The surface we're covering here is a mostly loop-built patch on dTDP-4-dehydrorhamnose 3,5-epimerase, a bacterial enzyme that works on a sugar precursor of rhamnose. Greasy and aromatic side chains sit in its middle, with charged ones and open backbone around them. The binder is a 72-residue minibinder that lays two helices across it.

Target sequence: MQFKELGIAGAFIIEPNLFSDERGIFRRHYCSEEYAKHGINTGVMQGNVSENPHVHTLRGFHYQNAPHAEGKTISCITGSIYDIVVDLRSDSDTYLKWESVILDTDNRNQLYVPPGCANAFLTTEKKTIIHYYMSELYAPNSYQGFSYKDPEFNFIWPSAVEHISKKDENLPYYFDSLRFIKNT
Starting binder: GLAEEIEEMYEEFMKQMKRLQKAFLKELKEYAEDKENPDPEELREIVKNYFRLARRLQAVFMKSVEELIEEN

This is the structural model for those sequences.
Amino acid sequence: MQFKELGIAGAFIIEPNLFSDERGIFRRHYCSEEYAKHGINTGVMQGNVSENPHVHTLRGFHYQNAPHAEGKTISCITGSIYDIVVDLRSDSDTYLKWESVILDTDNRNQLYVPPGCANAFLTTEKKTIIHYYMSELYAPNSYQGFSYKDPEFNFIWPSAVEHISKKDENLPYYFDSLRFIKNT
Amino acid sequence: GLAEEIEEMYEEFMKQMKRLQKAFLKELKEYAEDKENPDPEELREIVKNYFRLARRLQAVFMKSVEELIEEN
Repeated sequence: MQFKELGIAGAFIIEPNLFSDERGIFRRHYCSEEYAKHGINTGVMQGNVSENPHVHTLRGFHYQNAPHAEGKTISCITGSIYDIVVDLRSDSDTYLKWESVILDTDNRNQLYVPPGCANAFLTTEKKTIIHYYMSELYAPNSYQGFSYKDPEFNFIWPSAVEHISKKDENLPYYFDSLRFIKNT
Repeated sequence: GLAEEIEEMYEEFMKQMKRLQKAFLKELKEYAEDKENPDPEELREIVKNYFRLARRLQAVFMKSVEELIEEN
């Protein structure tokens, strides 16, 4: 696997090595040893699949707060997505930066999203299937989100959103909910 | 007390402002080093993004202090 760090510190594009024969293509989907060499949490606490029948389906932005902040390893199994990662880590050298990537069946890349970063994707093909591992369990009291339309980030999406859940559509803007709190 | 709580909020606010500034300067440095033909509009957008985000953190700090005072 080839690991390419993004402009977001500790986030990676992971390019597979392809092995081809008369039956098709084999590629390693996950390797805890190779991930650990790059500081990626190798604990898999959940594996999730989203099946997206419609093009221009949006999911996110989602993340979990400490102590249940999760790392995510995201793969596009079929179809294509445009994915945005936002750095919400106040101790990061890339705090409040965002970056976009394309995951599709042609590049076969994976995206690692570190704990303390938010993630959203827009499907750019119909019948898109996304698989991801999480390094933490779903923790509803730590679960957070914000709108894909948040004006303070100046997100660039490749097309209009046509399909979105009511929950994600009604997410607040990040800075409207953010507060500095006392250390306790 | 209230004074101690405000001081702790301010210290966290200043810490986050410093991190935002550090991220901005890193982005400026990478832009300047990697461009053969720098585009003034791209540079302007980097600077505008920094000032917009800095203003938002200041507003969040003000809101946080206002809410603390109203609760006490």

On the target, F175, L178 and F180 supply much of the grease, S90 to Y95 form a polar loop, and E152, R179 and K182 bring charge. The binder's helix 1 runs along the loop and F180; its helix 2 covers F175, E152 and R179. Keep in mind that every structure and every binding effect here is a computed estimate, and nothing has been tested at the bench.

### K26E + E67L

The starting design is our first incumbent. On helix 1, K26 only grazes the target's G7, D93 and T94. On helix 2, E67 lies against the target's R179 and forms a salt bridge with it.

So here's the deal with the K26E + E67L variant: it is predicted to bind the target worse, and the incumbent stays. The model doesn't settle on a clear placement, so there are no new contacts to read. One likely factor is that leucine has no charge to offer R179, but the pair can't be separated.

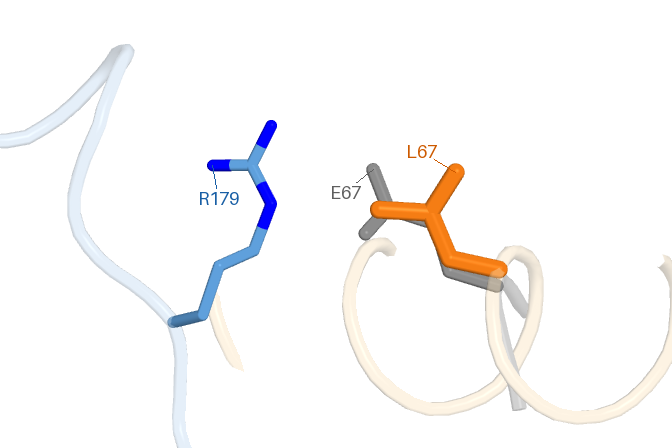
E67L beside the target's R179, with the old side chain in gray, the new one in orange and the target in blue. Throughout, dashed lines are the polar contacts of just the one model drawn; the text counts only contacts that most of the models share.

### R19N + L53F

Still on the starting design, R19 in helix 1 packs against the target's S90, D91 and Y95 and pairs with D93. L53 in helix 2 rests on F175.

It is the R19N + L53F variant we assess here, and its predicted binding is stronger than the incumbent's, so both mutations carry forward. N19 gives up the salt bridge for a side-chain hydrogen bond to the backbone of S90. F53 now reaches L96, E152, F153 and F175. A larger aromatic side chain plausibly covers more of that greasy area, though we can't say which mutation matters more.

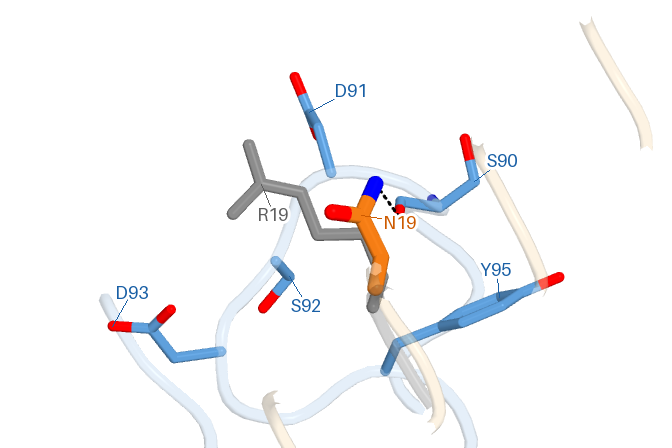
R19N at the target's S90, D91, S92, D93 and Y95.

### Q16H + A23S

Both positions are on helix 1. Q16 packs on the target's S90 and F180 and hydrogen-bonds to Y95. A23 just brushes D93 and Y95.

On this prediction, Q16H + A23S would make binding stronger, and the pair becomes part of the incumbent. H16 keeps the hydrogen bond and adds packing on Y95. S23 packs on T94, its side chain hydrogen-bonds to the backbone of Y95, and its own backbone bonds to K97. K22 loses its salt bridge with D93. The likely gain is polarity: serine can bond to open backbone where alanine can't.

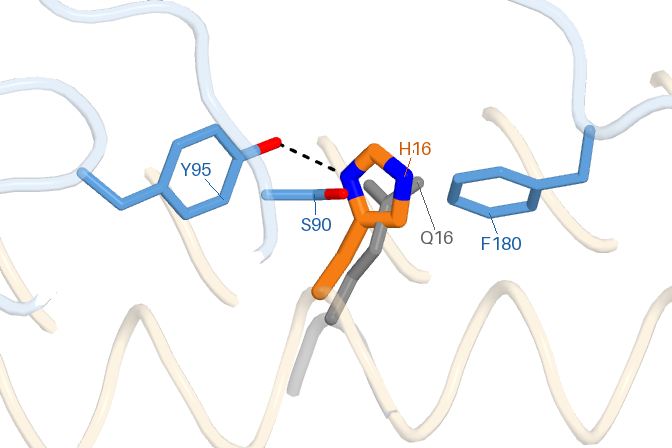
Q16H among the target's S90, Y95 and F180.

### M9I + P40E

M9, on helix 1, skims the target's F180, I181 and K182. P40, at the start of helix 2, has no steady contact.

So here's the deal with the M9I + P40E variant: it is predicted to bind about the same, and the incumbent stays. I9 packs on F180, while E40 touches nothing. Isoleucine is about as greasy as methionine, which may be why so little changes.

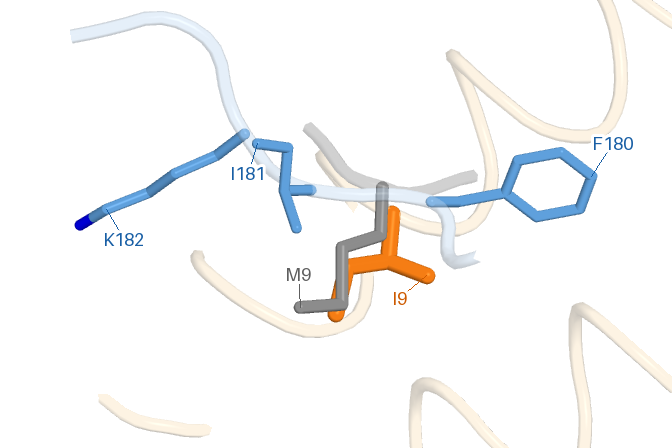
M9I near the target's F180, I181 and K182.

### K26R + F53L

K26 now packs on the target's T94, and F53 covers L96, E152, F153 and F175.

It is the K26R + F53L variant under assessment, and its modelled binding is on par with the incumbent's, which stays. R26 keeps the T94 contact. L53 loses only F153, while L20 picks up L96. Both swaps preserve the basic character, positive for positive and greasy for greasy, which probably explains the tie.

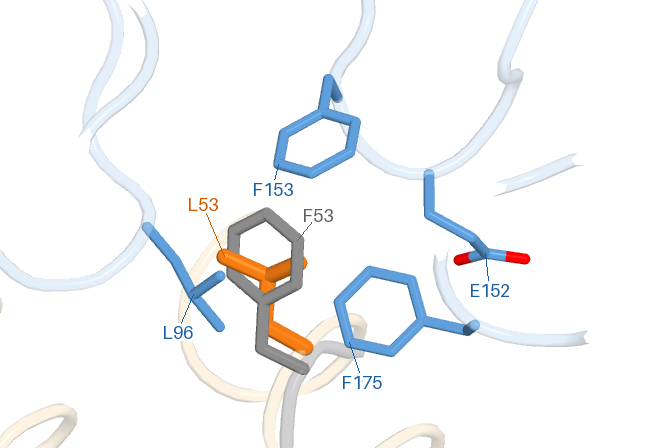
F53L at the target's L96, E152, F153 and F175.

### E8Q + M9I

E8, on helix 1, hydrogen-bonds to the backbone of the target's N183. M9 is still skimming F180, I181 and K182.

On this prediction, E8Q + M9I would make binding no different, so neither mutation is kept. Q8 packs on K182 instead, I9 grazes F180 and I181, and L57 gains F180. Glutamine stays polar but drops the negative charge; at this edge of the interface, that seems to cost little.

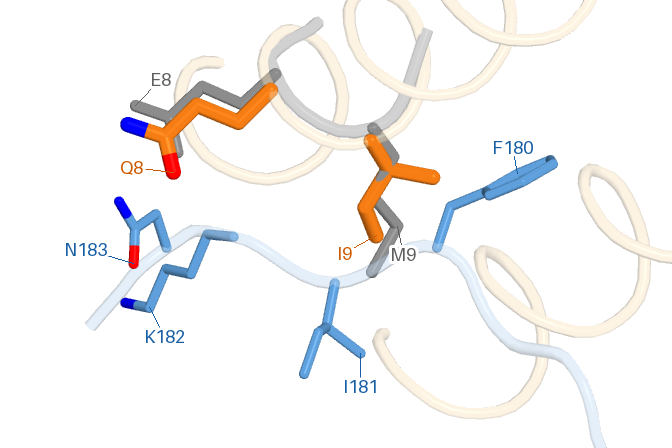
E8Q and M9I by the target's F180, I181, K182 and N183.

### M9I + S23N

M9I appears again, now beside a change at S23, which packs on the target's T94 and bonds to the backbone of Y95 and, through its own backbone, to K97.

So here's the deal with the M9I + S23N variant: it is predicted to bind the target better, and both mutations carry forward. N23 turns to the backbone of S92 and D93, and packs on D93. I9 packs on F180. Nearby, N19 adds a bond to the backbone of S92, K22 regains D93, and E27 pairs with K97. M9I made little difference in two earlier pairs, so S23N is the likelier source, perhaps because asparagine's longer polar side chain suits this loop.

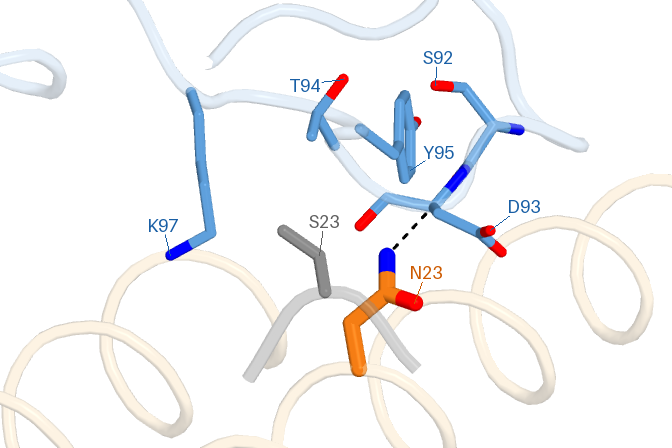
S23N at the target's S92, D93, T94, Y95 and K97.

### F51L + S64Q

Both are on helix 2. F51 has no steady target contact. S64 packs on the target's F180 and hydrogen-bonds to its backbone.

It is the F51L + S64Q variant we weigh here, and its predicted binding is stronger than the incumbent's; it takes over. L51 still touches nothing. Q64 keeps both F180 contacts and adds R179, as a longer side chain plausibly would. L57 gains F180, but E5 loses K182 and E8 loses the backbone of N183. The pair isn't separated.

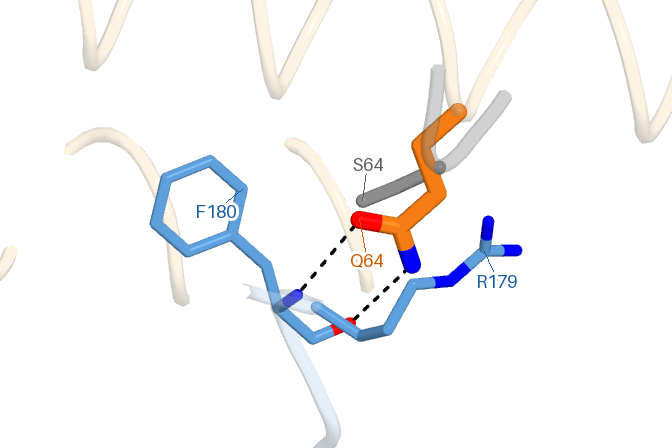
S64Q against the target's R179 and F180.

### N23S + K63R

N23 bonds to the backbone of the target's S92 and D93 and packs on D93. K63, on helix 2, touches nothing steadily.

On this prediction, N23S + K63R would make binding weaker, and the incumbent stays. S23 returns to T94 and the backbone of Y95, while N19 loses S92 and H16 loses its bond to Y95. R63 finds the backbone of F175, D176 and L178, but sits near R179, where like charges should repel.

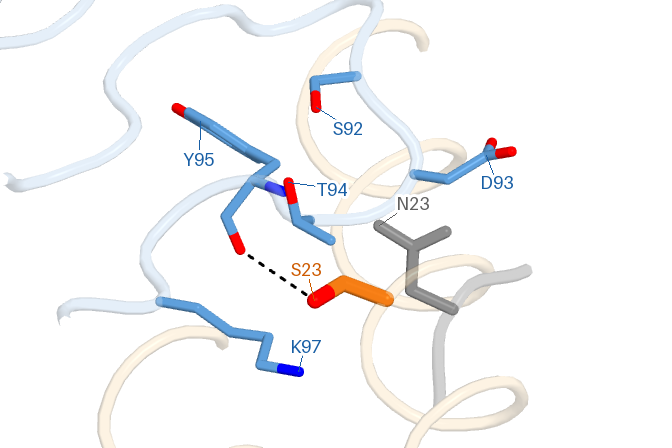
N23S at the target's S92, D93, T94, Y95 and K97.

### K48G + K63R

K63R returns, this time with a change at K48. Both lysines are on helix 2, and neither has a steady target contact.

So here's the deal with the K48G + K63R variant: it is predicted to bind about the same, and the incumbent stays. R63 makes the same three backbone bonds, while G48 touches nothing. The contacts don't explain why those bonds bring no gain. Glycine tends to loosen helices, so it could be hiding a small one.

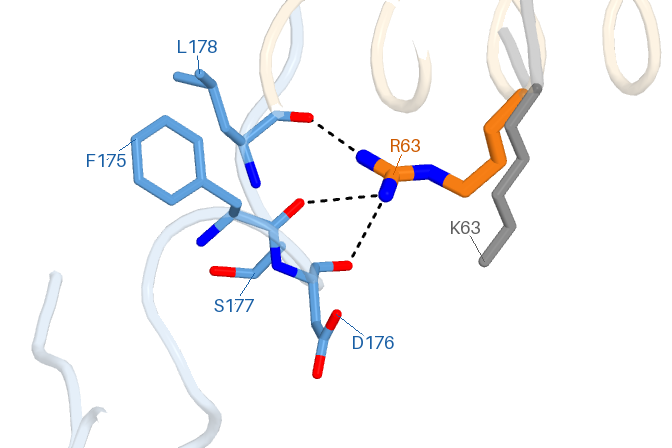
K63R near the target's F175, D176, S177 and L178.

### N23S + L25I

N23 holds the backbone of the target's S92 and D93. L25, also on helix 1, makes no steady contact.

It is the N23S + L25I variant in question, and its predicted binding is weaker than the incumbent's, which stays. S23 packs on T94 and Y95 and bonds to Y95 and K97, yet N19 loses S92 and K22 loses D93. Serine's shorter side chain probably serves this loop less well, though L25I may contribute.

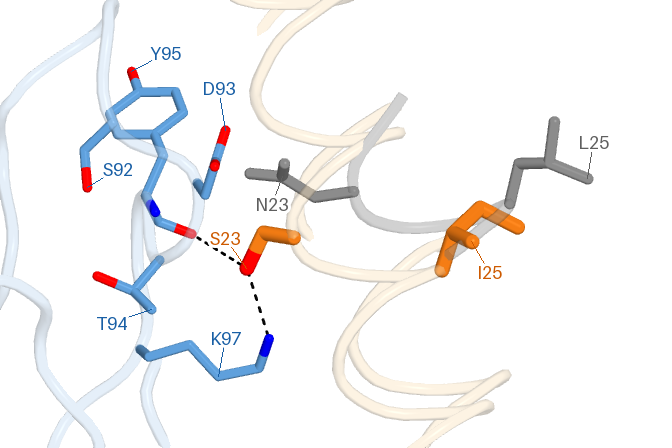
N23S, from the N23S + L25I pair, at the target's S92, D93, T94, Y95 and K97.

### K26M + V60M

K26 barely meets the target's D93. V60, on helix 2, packs on F175, L178 and F180.

On this prediction, K26M + V60M would make binding weaker, so the incumbent stays. M26 touches nothing steadily. M60 keeps F175 and F180 but trades L178 for D176, a charged neighbor that offers a greasy side chain little. That may be part of the loss.

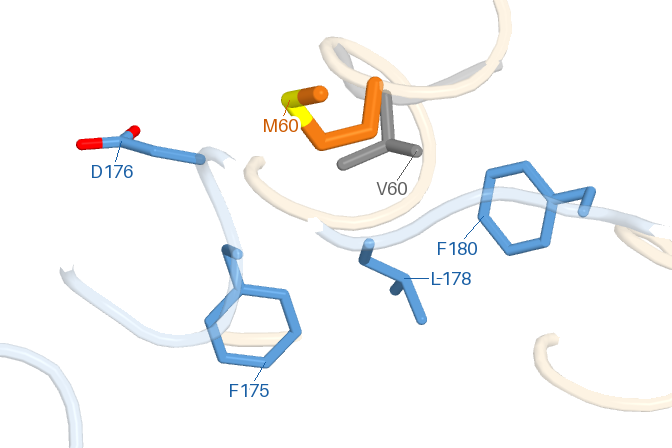
V60M among the target's F175, D176, L178 and F180.

### N23S + F53L

Two familiar mutations meet here. N23 holds the backbone of the target's S92 and D93; F53 covers L96, E152, F153 and F175.

So here's the deal with the N23S + F53L variant: it is predicted to bind the target worse, and the incumbent stays. S23 moves to T94 and Y95, N19 again loses S92, and L53 loses F153. N23S has now come out worse with three different partners, which points to serine as the weaker fit, though it was never tried alone.

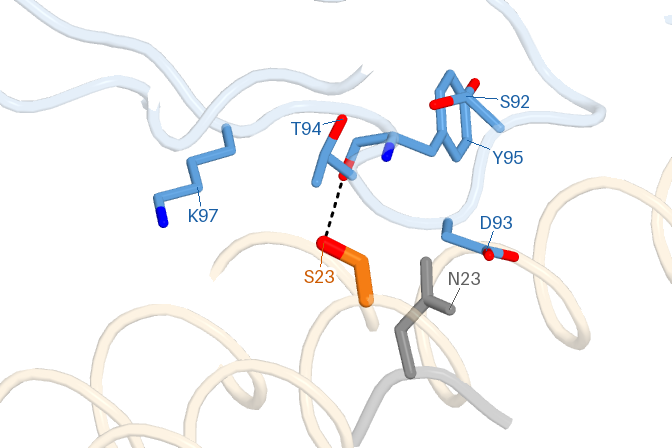
N23S, from the N23S + F53L pair, at the target's S92, D93, T94, Y95 and K97.

### F53Y + L57M

F53 has its four target neighbors, L96, E152, F153 and F175. L57, one helix turn on, packs on F175 and F180.

It is the F53Y + L57M variant being judged, and its predicted binding is weaker than the incumbent's, which stays. Y53 gains a side-chain bond to the backbone of L96 but loses E152. M57 adds Y95 and L178. On contacts alone this looks like an improvement, so they don't explain the result.

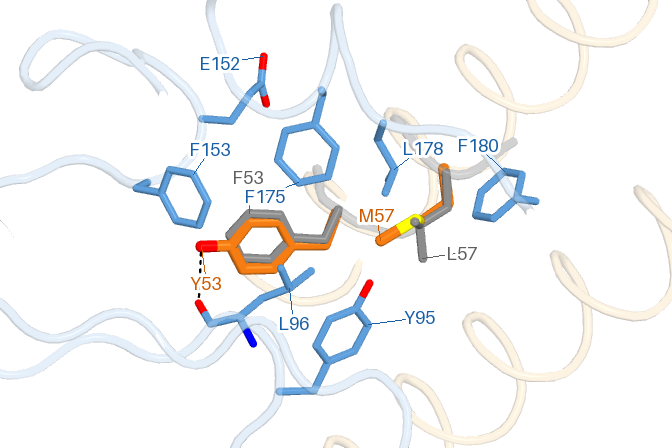
F53Y and L57M at the target's Y95, L96, E152, F153, F175, L178 and F180.

### N19R + Q64A

N19 bonds to the backbone of the target's S90 and S92 and packs on S90 and D91. Q64 packs on R179 and F180 and bonds to the backbone of F180.

On this prediction, N19R + Q64A would make binding no different, and the incumbent stays. R19 pairs with D93, but K22 loses that same partner. A64 touches nothing steadily. A gain at one position may be masking a loss at the other; the pair can't tell us.

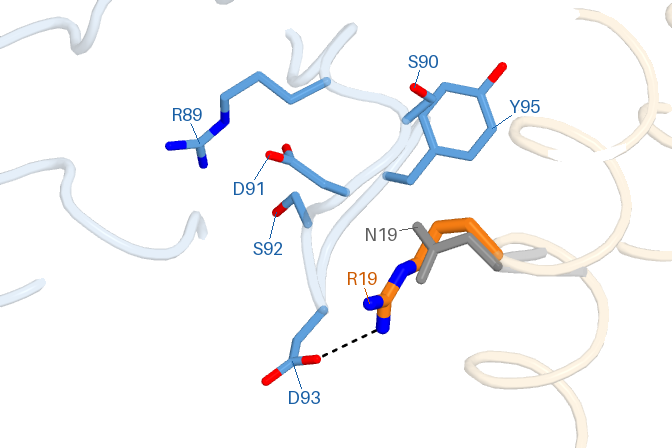
N19R at the target's R89, S90, D91, S92, D93 and Y95.

### E12P + N19H

E12, on helix 1, packs on the target's F180 and I181. N19 holds the backbone of S90 and S92.

So here's the deal with the E12P + N19H variant: it is predicted to bind the target worse, and the incumbent stays. P12 keeps only F180, and H19 keeps S90 but loses S92. Proline in the middle of a helix usually disturbs it, so that is a natural suspect, though not an isolated one.

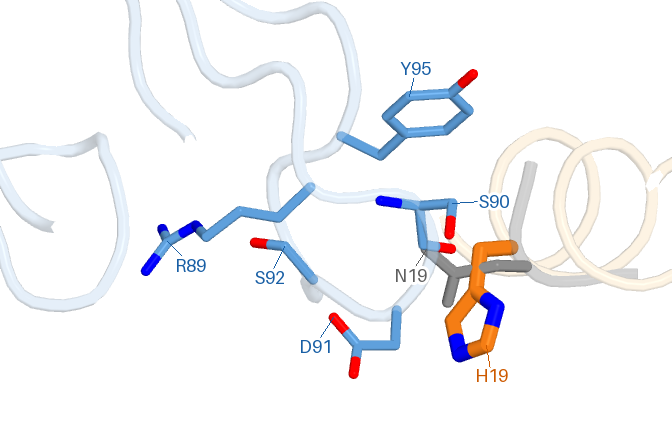
N19H near the target's R89, S90, D91, S92 and Y95.

### R56D + E67G

Both are on helix 2, and both carry charge pairs: R56 with the target's E152 and D176, E67 with R179.

It is the R56D + E67G variant we look at, and its predicted binding is weaker than the incumbent's, which stays. D56 now sits close to E152, negative beside negative, and G67 touches nothing. Losing all these charge pairs at once probably hurts.

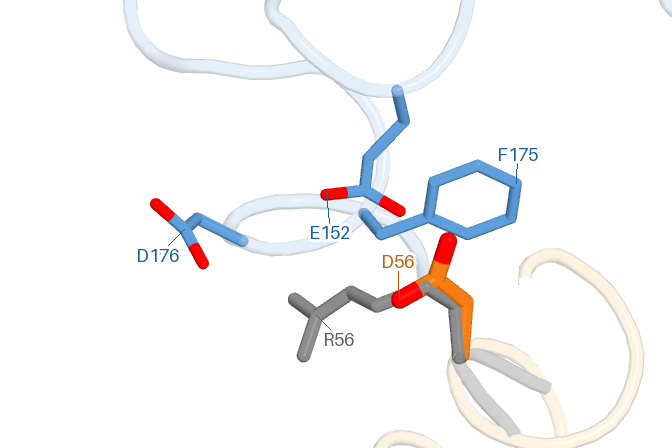
R56D facing the target's E152, F175 and D176.

### E27K + V60I

E27, on helix 1, pairs with the target's K97. V60 packs on F175, L178 and F180.

On this prediction, E27K + V60I would make binding far weaker, and the incumbent stays. K27 has no steady contact, and its positive charge would be expected to repel K97. I60 keeps all three neighbors, but H16 loses its bond to Y95 and L57 loses F175. The charge reversal is the clearer suspect, though V60I isn't cleared.

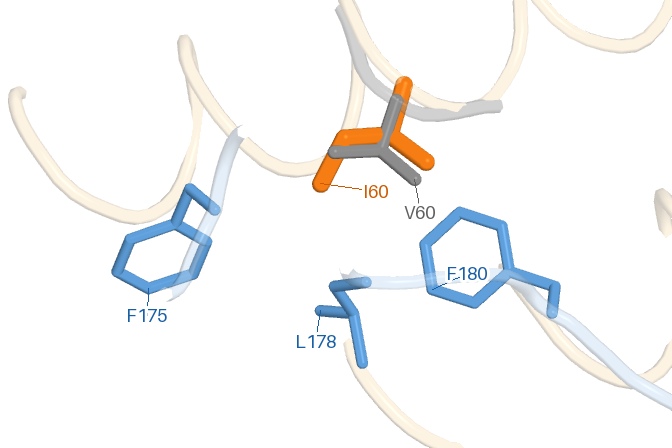
V60I among the target's F175, L178 and F180.

### What this surface wants

The last incumbent is the overall best, predicted to bind far better than the starting design. It carries M9I, Q16H, R19N, A23N, F51L, L53F and S64Q.

Final binder: GLAEEIEEIYEEFMKHMKNLQKNFLKELKEYAEDKENPDPEELREIVKNYLRFARRLQAVFMKQVEELIEEN

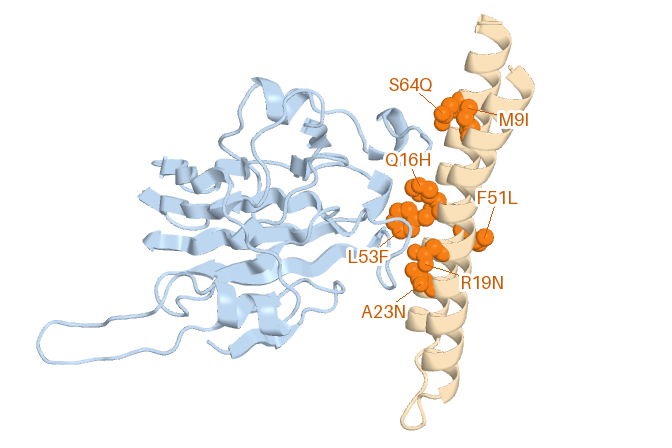
The whole final complex, with the target in pale blue, the binder in pale orange and the changed side chains as orange spheres.

So what do the predictions favor? Against the target's S90 to D93 loop, they favor polar side chains that can bond to open backbone. Asparagine at 23 has the best support; at 19 asparagine works, but arginine came out level in a pair. Histidine at 16 suits Y95 and F180.

On helix 2, the greasy center calls for hydrophobic side chains at 53, 57 and 60. Phenylalanine at 53 is a good choice, but leucine tied once, so its advantage is uncertain. Valine at 60 is the safe choice, since methionine and isoleucine both appeared in weaker pairs. Glutamine at 64 reaches R179 and F180, though its own share is unproven.

Around the rim, match charge with its opposite: negative at 27 for K97 and at 67 for R179, positive at 56 for E152 and D176. Avoid reversing those charges, and be wary of proline inside helix 1. Above all, don't just count contacts: K63R gained hydrogen bonds and F53Y + L57M gained neighbors, and neither variant was predicted to bind better.